Substitutions in a minibinder against a DUF1952 protein

The target was a DUF1952 domain-containing protein from Chloroflexota.

Target sequence, possibly one domain of the protein: MFERIVRGIPLWLFREYIEQIGAEGKDDGWLHGEGWRARLTQIEDFEIGSLRVGQVRLEFEGEADSVAGAMAALEPKLMRGGG

Starting binder sequence: SSKEELKAKIYDKFKRLQEEMMAAAPPPPPPEAEEEAEEQAEAALELLSQLTEEQLEEILKKMGSPTEFIDLLAEFL

Predicted structure:
Amino acid sequence: MFERIVRGIPLWLFREYIEQIGAEGKDDGWLHGEGWRARLTQIEDFEIGSLRVGQVRLEFEGEADSVAGAMAALEPKLMRGGG
Amino acid sequence: SSKEELKAKIYDKFKRLQEEMMAAAPPPPPPEAEEEAEEQAEAALELLSQLTEEQLEEILKKMGSPTEFIDLLAEFL
């Protein structure tokens, strides 16, 4: 299992990114891909002064190679704002 | 001054990165996302006044996404 906290990407967009790399949502609260699943959790906002920014906890579970592949496909979207 | 120029460049770049982030997703962002993004950019501009010119230059050079900008702010503040 892998876990990461990401700031500045809203949950609705983060979910879209996970779907773009091959996931499909199911009734169990997870997004399922080939050999892996991911869970996104909105957690307490990050705040400095008047700046409030959402934080999302990303969890990956599944076969190690499949998880590594999904994480690699996701990285460009996180580093380039979805590009 | 050069500090005010750096703040303006960072503000403009952050807004552009936010727009690019939202445009990469195929449905269009919800209406409140654009308002929230603007409010974040304005709040961030206020915080930039607390940073040195050197820190502002580093932010402008390193920021490639909204996440990287926020993380750099958190590091310096």

All structures and binding effects here were computed rather than measured, so they could be mistaken.

Round 1 tried P30A, and the binder was predicted to grip the target about as well as before. In a binder loop, P30 had rested against target W12. Alanine found no lasting partner, and binder M22 and P26 also came away from target W12 and E16. These contacts seemed dispensable at this stage, and the starting sequence remained the working design.

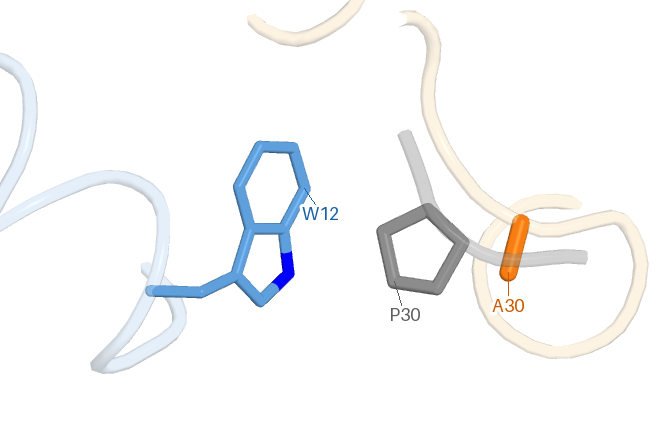
P30A beside target W12, with the old side chain gray, the new one orange and target residues blue. Dashes in these pictures mark polar contacts in a single prediction; the discussion ignores those that don't recur across predictions.

Round 2 made A74P in helix 4, and predicted affinity was similar to the working design's. Proline kept alanine's contact with target F46 and added I48, while binder Q40 lost its hydrogen bond to the backbone of target R52. Gain and loss may have cancelled, and alanine stayed.

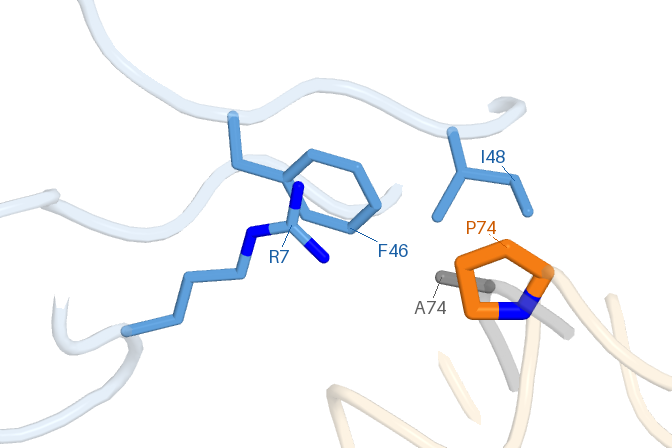
A74P with target R7, F46 and I48.

In round 3, with G64E, modelled binding stayed put. This loop position only grazed target M79 and R80 as either residue, so the new charge apparently found little use. Binder M22 lost its contact with target W12, and binder E46 its hydrogen bond to target S50, at no evident cost. The substitution was not kept.

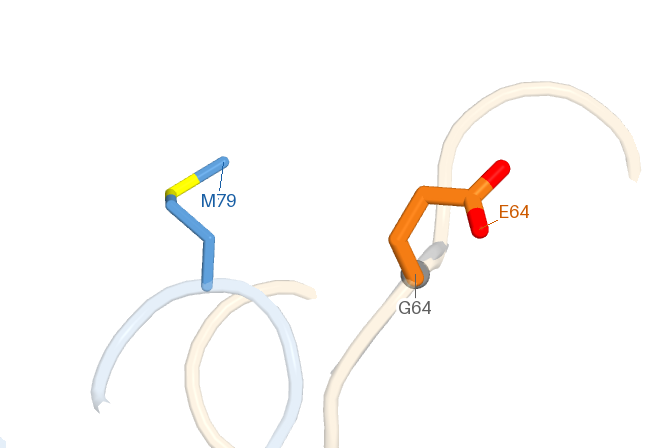
G64E with target M79.

Round 4 tested L47K, and the interface was predicted to be far worse than the working design's. From helix 2, leucine had nestled against target I48 and L51. With lysine, the binder could not be placed reliably on the target, plausibly because a charge is costly to bury against two hydrocarbon side chains. Leucine stayed.

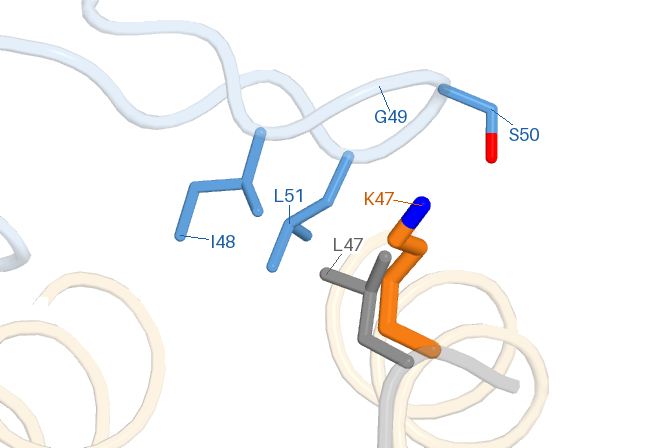
L47K with target I48, G49, S50 and L51.

Round 5 compared A24S+A25D with the working design, and its computed binding was worse. At the end of helix 1, A24 had sat against target G82, whereas serine only brushed target L13 and Y17. In the adjoining loop, aspartate retained just a faint touch on target Q20. Binder P27 gained contact with target E16, but binder M22 lost target W12. Small polar groups may have offered this surface little, though neither substitution was tested alone. Both were dropped.

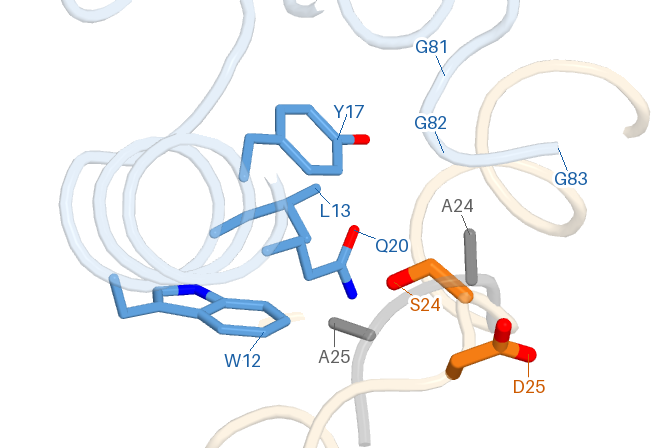
A24S+A25D with target W12, L13, Y17, Q20 and G81 to G83.

Applied in round 6, A43P was predicted to disfavor binding and was discarded. Binder A43 had fitted against target S50 and L51, and the variant gave no dependable bound arrangement. Proline lacks the backbone NH that a helix uses for hydrogen bonding, so it may have distorted helix 2.

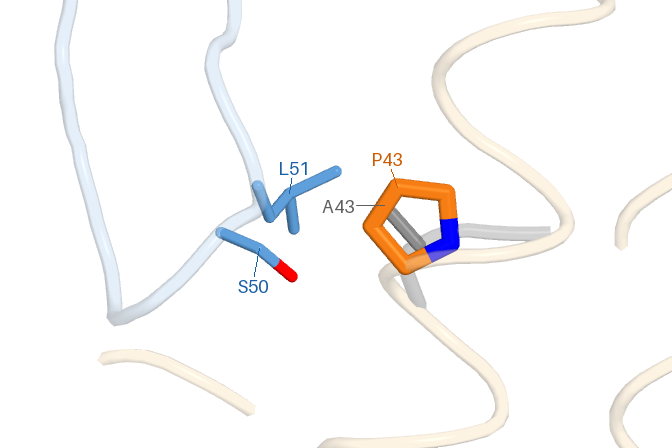
A43P with target S50 and L51.

With A24M+A25G in round 7, the binder was expected to grip the target better. Where alanine had met target G82, methionine reached target Y17 and K77, and its backbone hydrogen bonded to target Q20. Glycine only skimmed target L13 and E16. Binder M21 also gained a backbone hydrogen bond to target Y17, and binder P26 settled against target W12. A long, flexible nonpolar side chain suits an aromatic ring and a lysine's hydrocarbon stem, and glycine may have let the loop adjust. The pair entered the working design together, their separate contributions unknown.

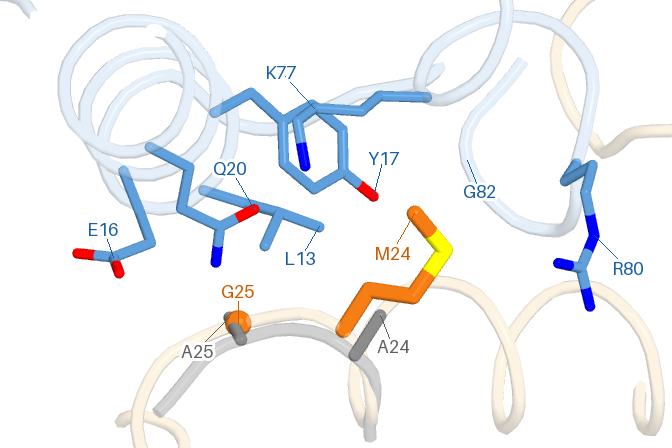
A24M+A25G with target residues including Y17, Q20, K77 and G82.

Round 8 made Q40V+A44F in helix 2, and predicted affinity was far lower. Binder Q40 had leaned on target L51, which A44 only just reached, and the variant had no trustworthy placement. Phenylalanine might have crowded the site, or branched valine might have weakened the helix. Neither was kept.

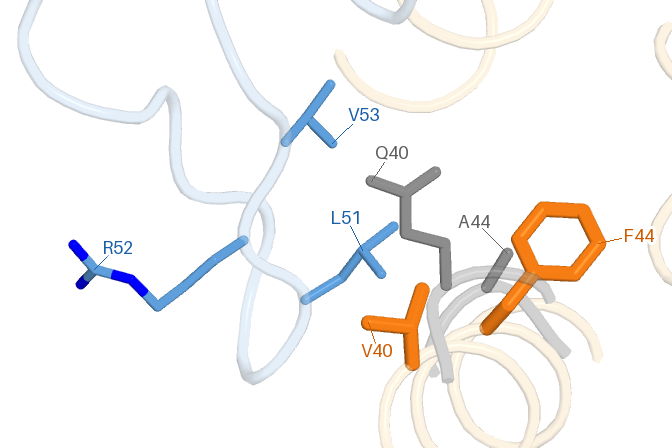
Q40V+A44F with target L51, R52 and V53.

In round 9, with A33D, modelled binding went down. This helix 2 alanine had lain against target W12, while aspartate held no consistent contact, and binder M24 also lost target K77. A carboxylate probably preferred water to the tryptophan ring, so alanine remained.

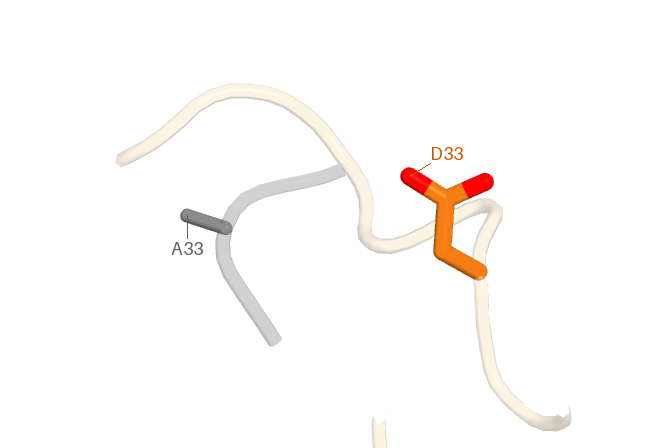
A33D with the old binder laid onto the new pose and no target residue near enough to draw.

Round 10 tested E20D+M22F in helix 1, and the interface was predicted to be better than the working design's. Glutamate had hardly reached target G81, but the shorter aspartate tucked against G81 and G82. Phenylalanine kept methionine's contact with target W12 and added L13, as a broad ring might on a hydrophobic patch. Either substitution could have supplied the gain, and both were carried forward.

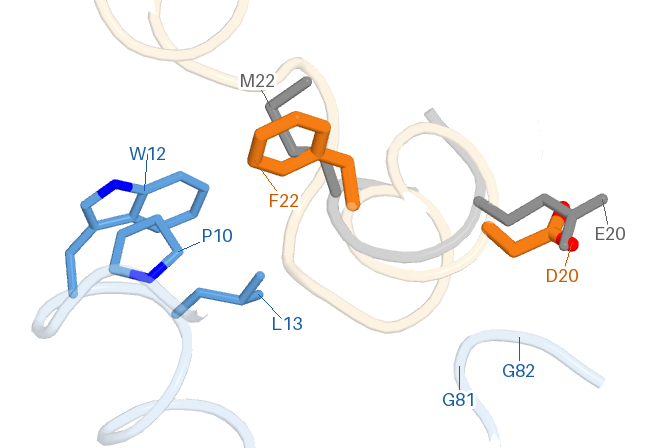
E20D+M22F with target P10, W12, L13, G81 and G82.

Round 11 set P26K+T67A against the working design, and its computed binding was far worse. Lysine kept the loop's contact with target E16 but lost W12. In helix 4, alanine had no hydroxyl to continue threonine's hydrogen bond to the backbone of target R7, and binder E68 left target M79. Two separate parts of the interface were disturbed, so the blame could not be assigned. The pair was rejected.

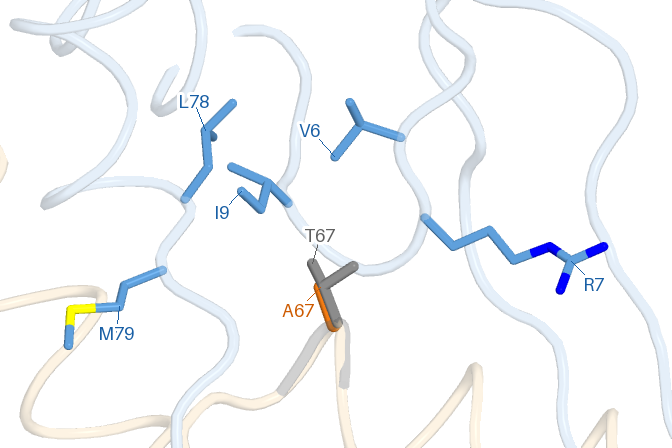
T67A with target V6, R7, I9, L78 and M79.

Applied in round 12, Q40L+I70Y was predicted to disfavor binding strongly. Leucine touched target L51 and V53 but gave up glutamine's hydrogen bond to the R52 backbone. In helix 4, I70 had fitted among target R7, F46 and V53, whereas tyrosine met G8, I48, L51 and V53. Binder A74 gained target I48, but binder A43 lost target S50 and L51, and binder L47 lost target I48. The larger ring may have pried helix 2 away, and neither substitution was retained.

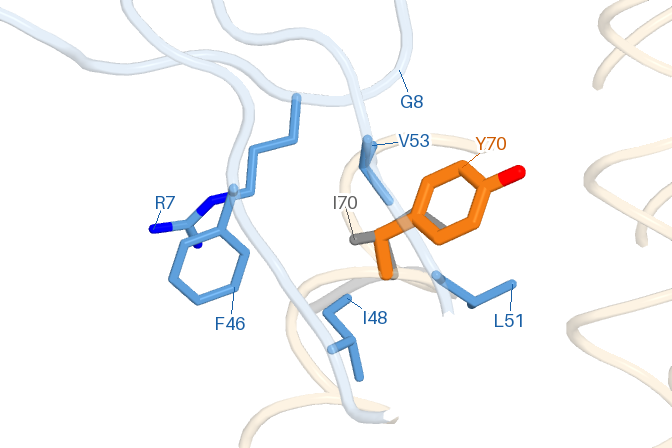
I70Y with target R7, G8, F46, I48, L51 and V53.

With F22M+P26K in round 13, the binder was expected to hold the target less well. Methionine only glanced off target W12 and L13, where phenylalanine had sat snugly, and lysine traded proline's packing against target W12 and E16 for faint contact with E16 and Q20. Binder P27 picked up target E16, but binder A33 lost target W12. Uncovering that tryptophan from several sides was a likely cause, and the working design stood.

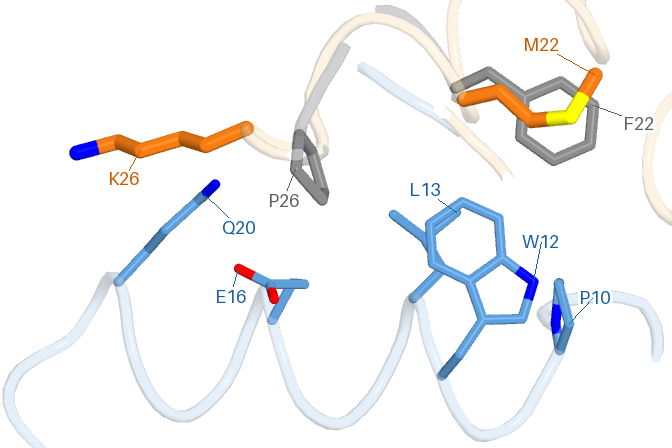
F22M+P26K with target P10, W12, L13, E16 and Q20.

Round 14 made A33S+A74K, and predicted affinity was much lower. The binder's alanines had faced target W12 and F46 respectively, and no convincing complex emerged for the variant. Both substitutions put polar groups against aromatic side chains, which may explain the loss. Both alanines stayed.

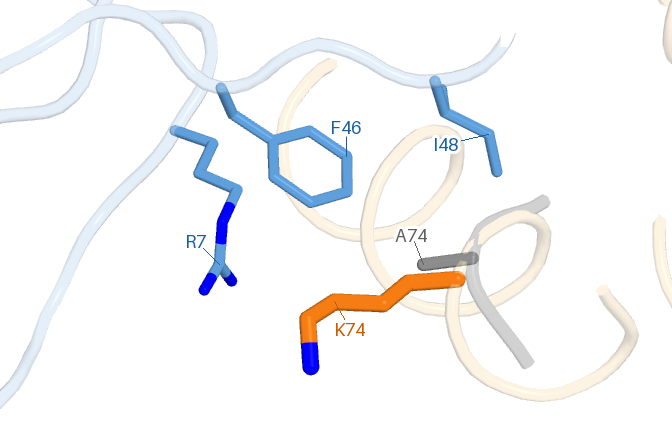
A74K with target R7, F46 and I48.

In round 15, with F22K+Q40Y, modelled binding fell sharply. Binder F22 had covered target W12 and L13, while binder Q40 had touched target L51 and bonded to the R52 backbone. The variant's position was too uncertain to read new contacts. A charge on the hydrophobic patch or a bulky ring replacing the amide could each have hurt, and the pair was dropped.

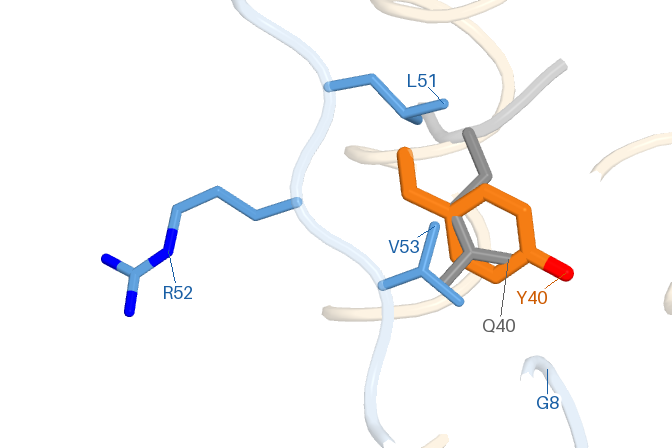
Q40Y with target G8, L51, R52 and V53.

Round 16 tested P27T, and the interface was predicted to improve on the working design's. This loop proline had lacked a regular partner, whereas threonine hydrogen bonded to target E16 through both backbone and side chain. Its NH and hydroxyl are donors that proline cannot offer a carboxylate, and they apparently outweighed the lost contact between binder A33 and target W12. T27 joined the working design.

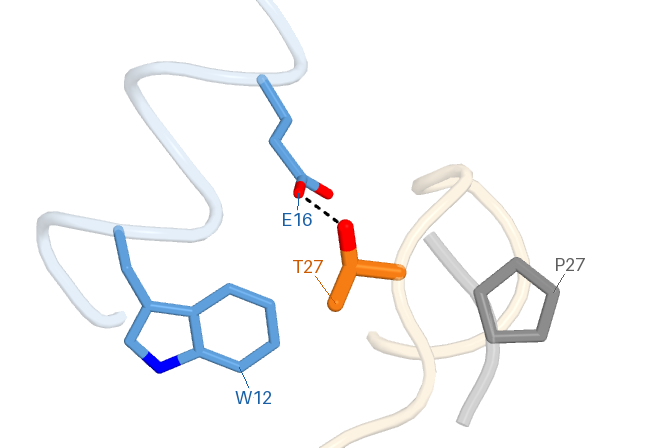
P27T with target W12 and E16.

Round 17 compared M24I+A43L with the working design, and its computed binding was worse. Isoleucine preserved the contacts with target Y17 and K77 and the backbone bond to Q20, but lost G81. Leucine met target S50 and L51 just as alanine had. So small a change in contacts did not clearly explain the result. Neither substitution was kept.

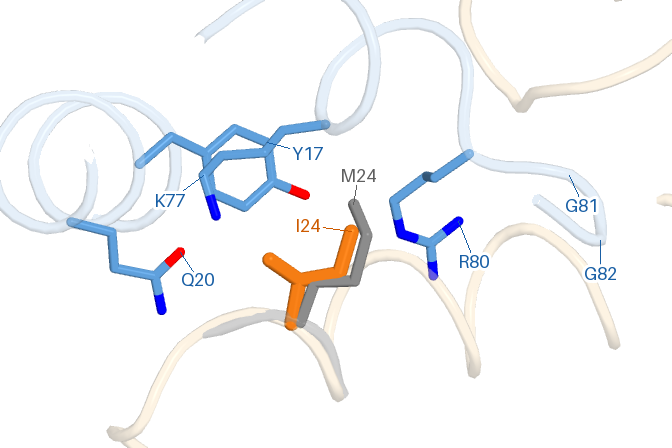
M24I with target Y17, Q20, K77 and R80 to G82.

Applied in round 18, P26D was predicted to favor binding. Proline had simply rested on target E16. Aspartate made a backbone hydrogen bond to that residue and a side-chain hydrogen bond to target Q20. This brought its negative charge close to that of E16, but the new bonds seemingly more than paid for the repulsion, and D26 was carried forward.

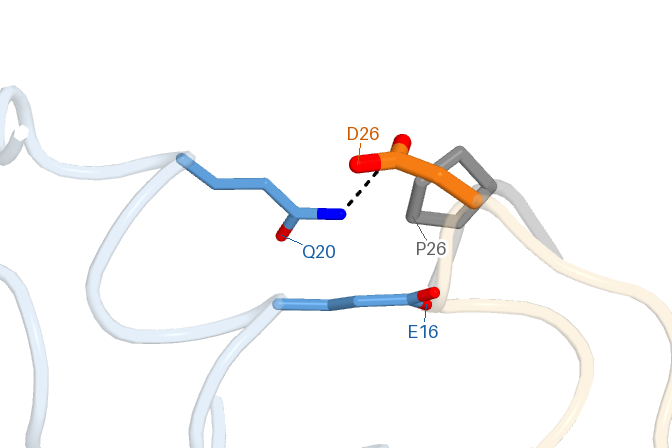
P26D with target E16 and Q20.

With K61R+E68Q in round 19, the binder was expected to grip the target about the same. Position 61 in helix 3 had no persistent target contact as either residue. In helix 4, glutamine touched target M79 more lightly than glutamate had, apparently with little consequence. The working design was left unchanged.

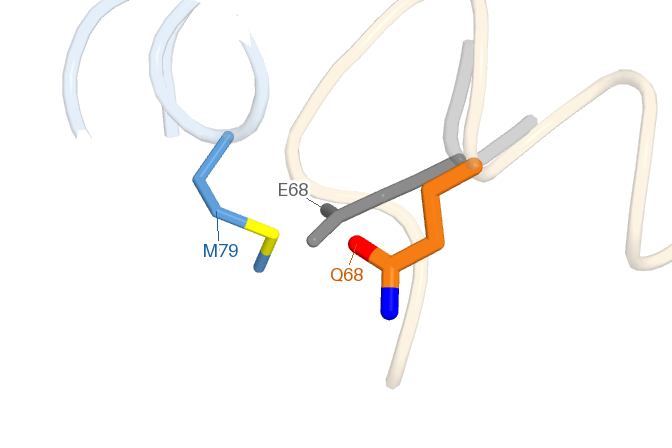
E68Q with target M79.

The best design overall was the one from round 18, carrying E20D+M22F+A24M+A25G+P26D+P27T. It had a confidently modelled interface and was predicted to bind far better than the starting binder.

Final binder sequence: SSKEELKAKIYDKFKRLQEDMFAMGDTPPPPEAEEEAEEQAEAALELLSQLTEEQLEEILKKMGSPTEFIDLLAEFL

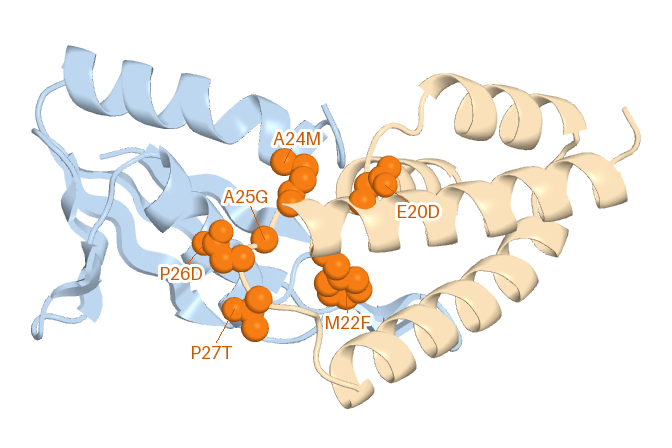
The whole final complex, with the target pale blue, the binder pale orange and side chains that differ from the start as orange spheres.

Taken together, the predictions favored large nonpolar side chains at the end of binder helix 1: M21 against target I9, P10 and L13, F22 against W12 and L13, and M24 against Y17 and K77. Binder F22 arrived with D20, and M24 with G25, so each pair shared its credit. In the following loop, single substitutions supported hydrogen bonding residues, D26 and T27, over prolines beside target E16 and Q20.

Around target F46, I48, L51 and V53, the predictions favored keeping the binder's original fit, with aliphatic L47 and I70 and compact residues at 43 and 74. Polar anchors bordered that patch: binder Q40 and T67 bonded to the target backbone at R52 and R7, and binder D71, never varied, formed a salt bridge with target R7.

The clearest things to avoid for predicted binding were charge against hydrophobic surface, as at binder positions 33 and 47, and proline at 43. On the weaker evidence of paired substitutions, the predictions also disfavored lysine at 22, 26 or 74, extra bulk at 43, 44 or 70, and giving up the hydrogen bonding side chains of Q40 and T67.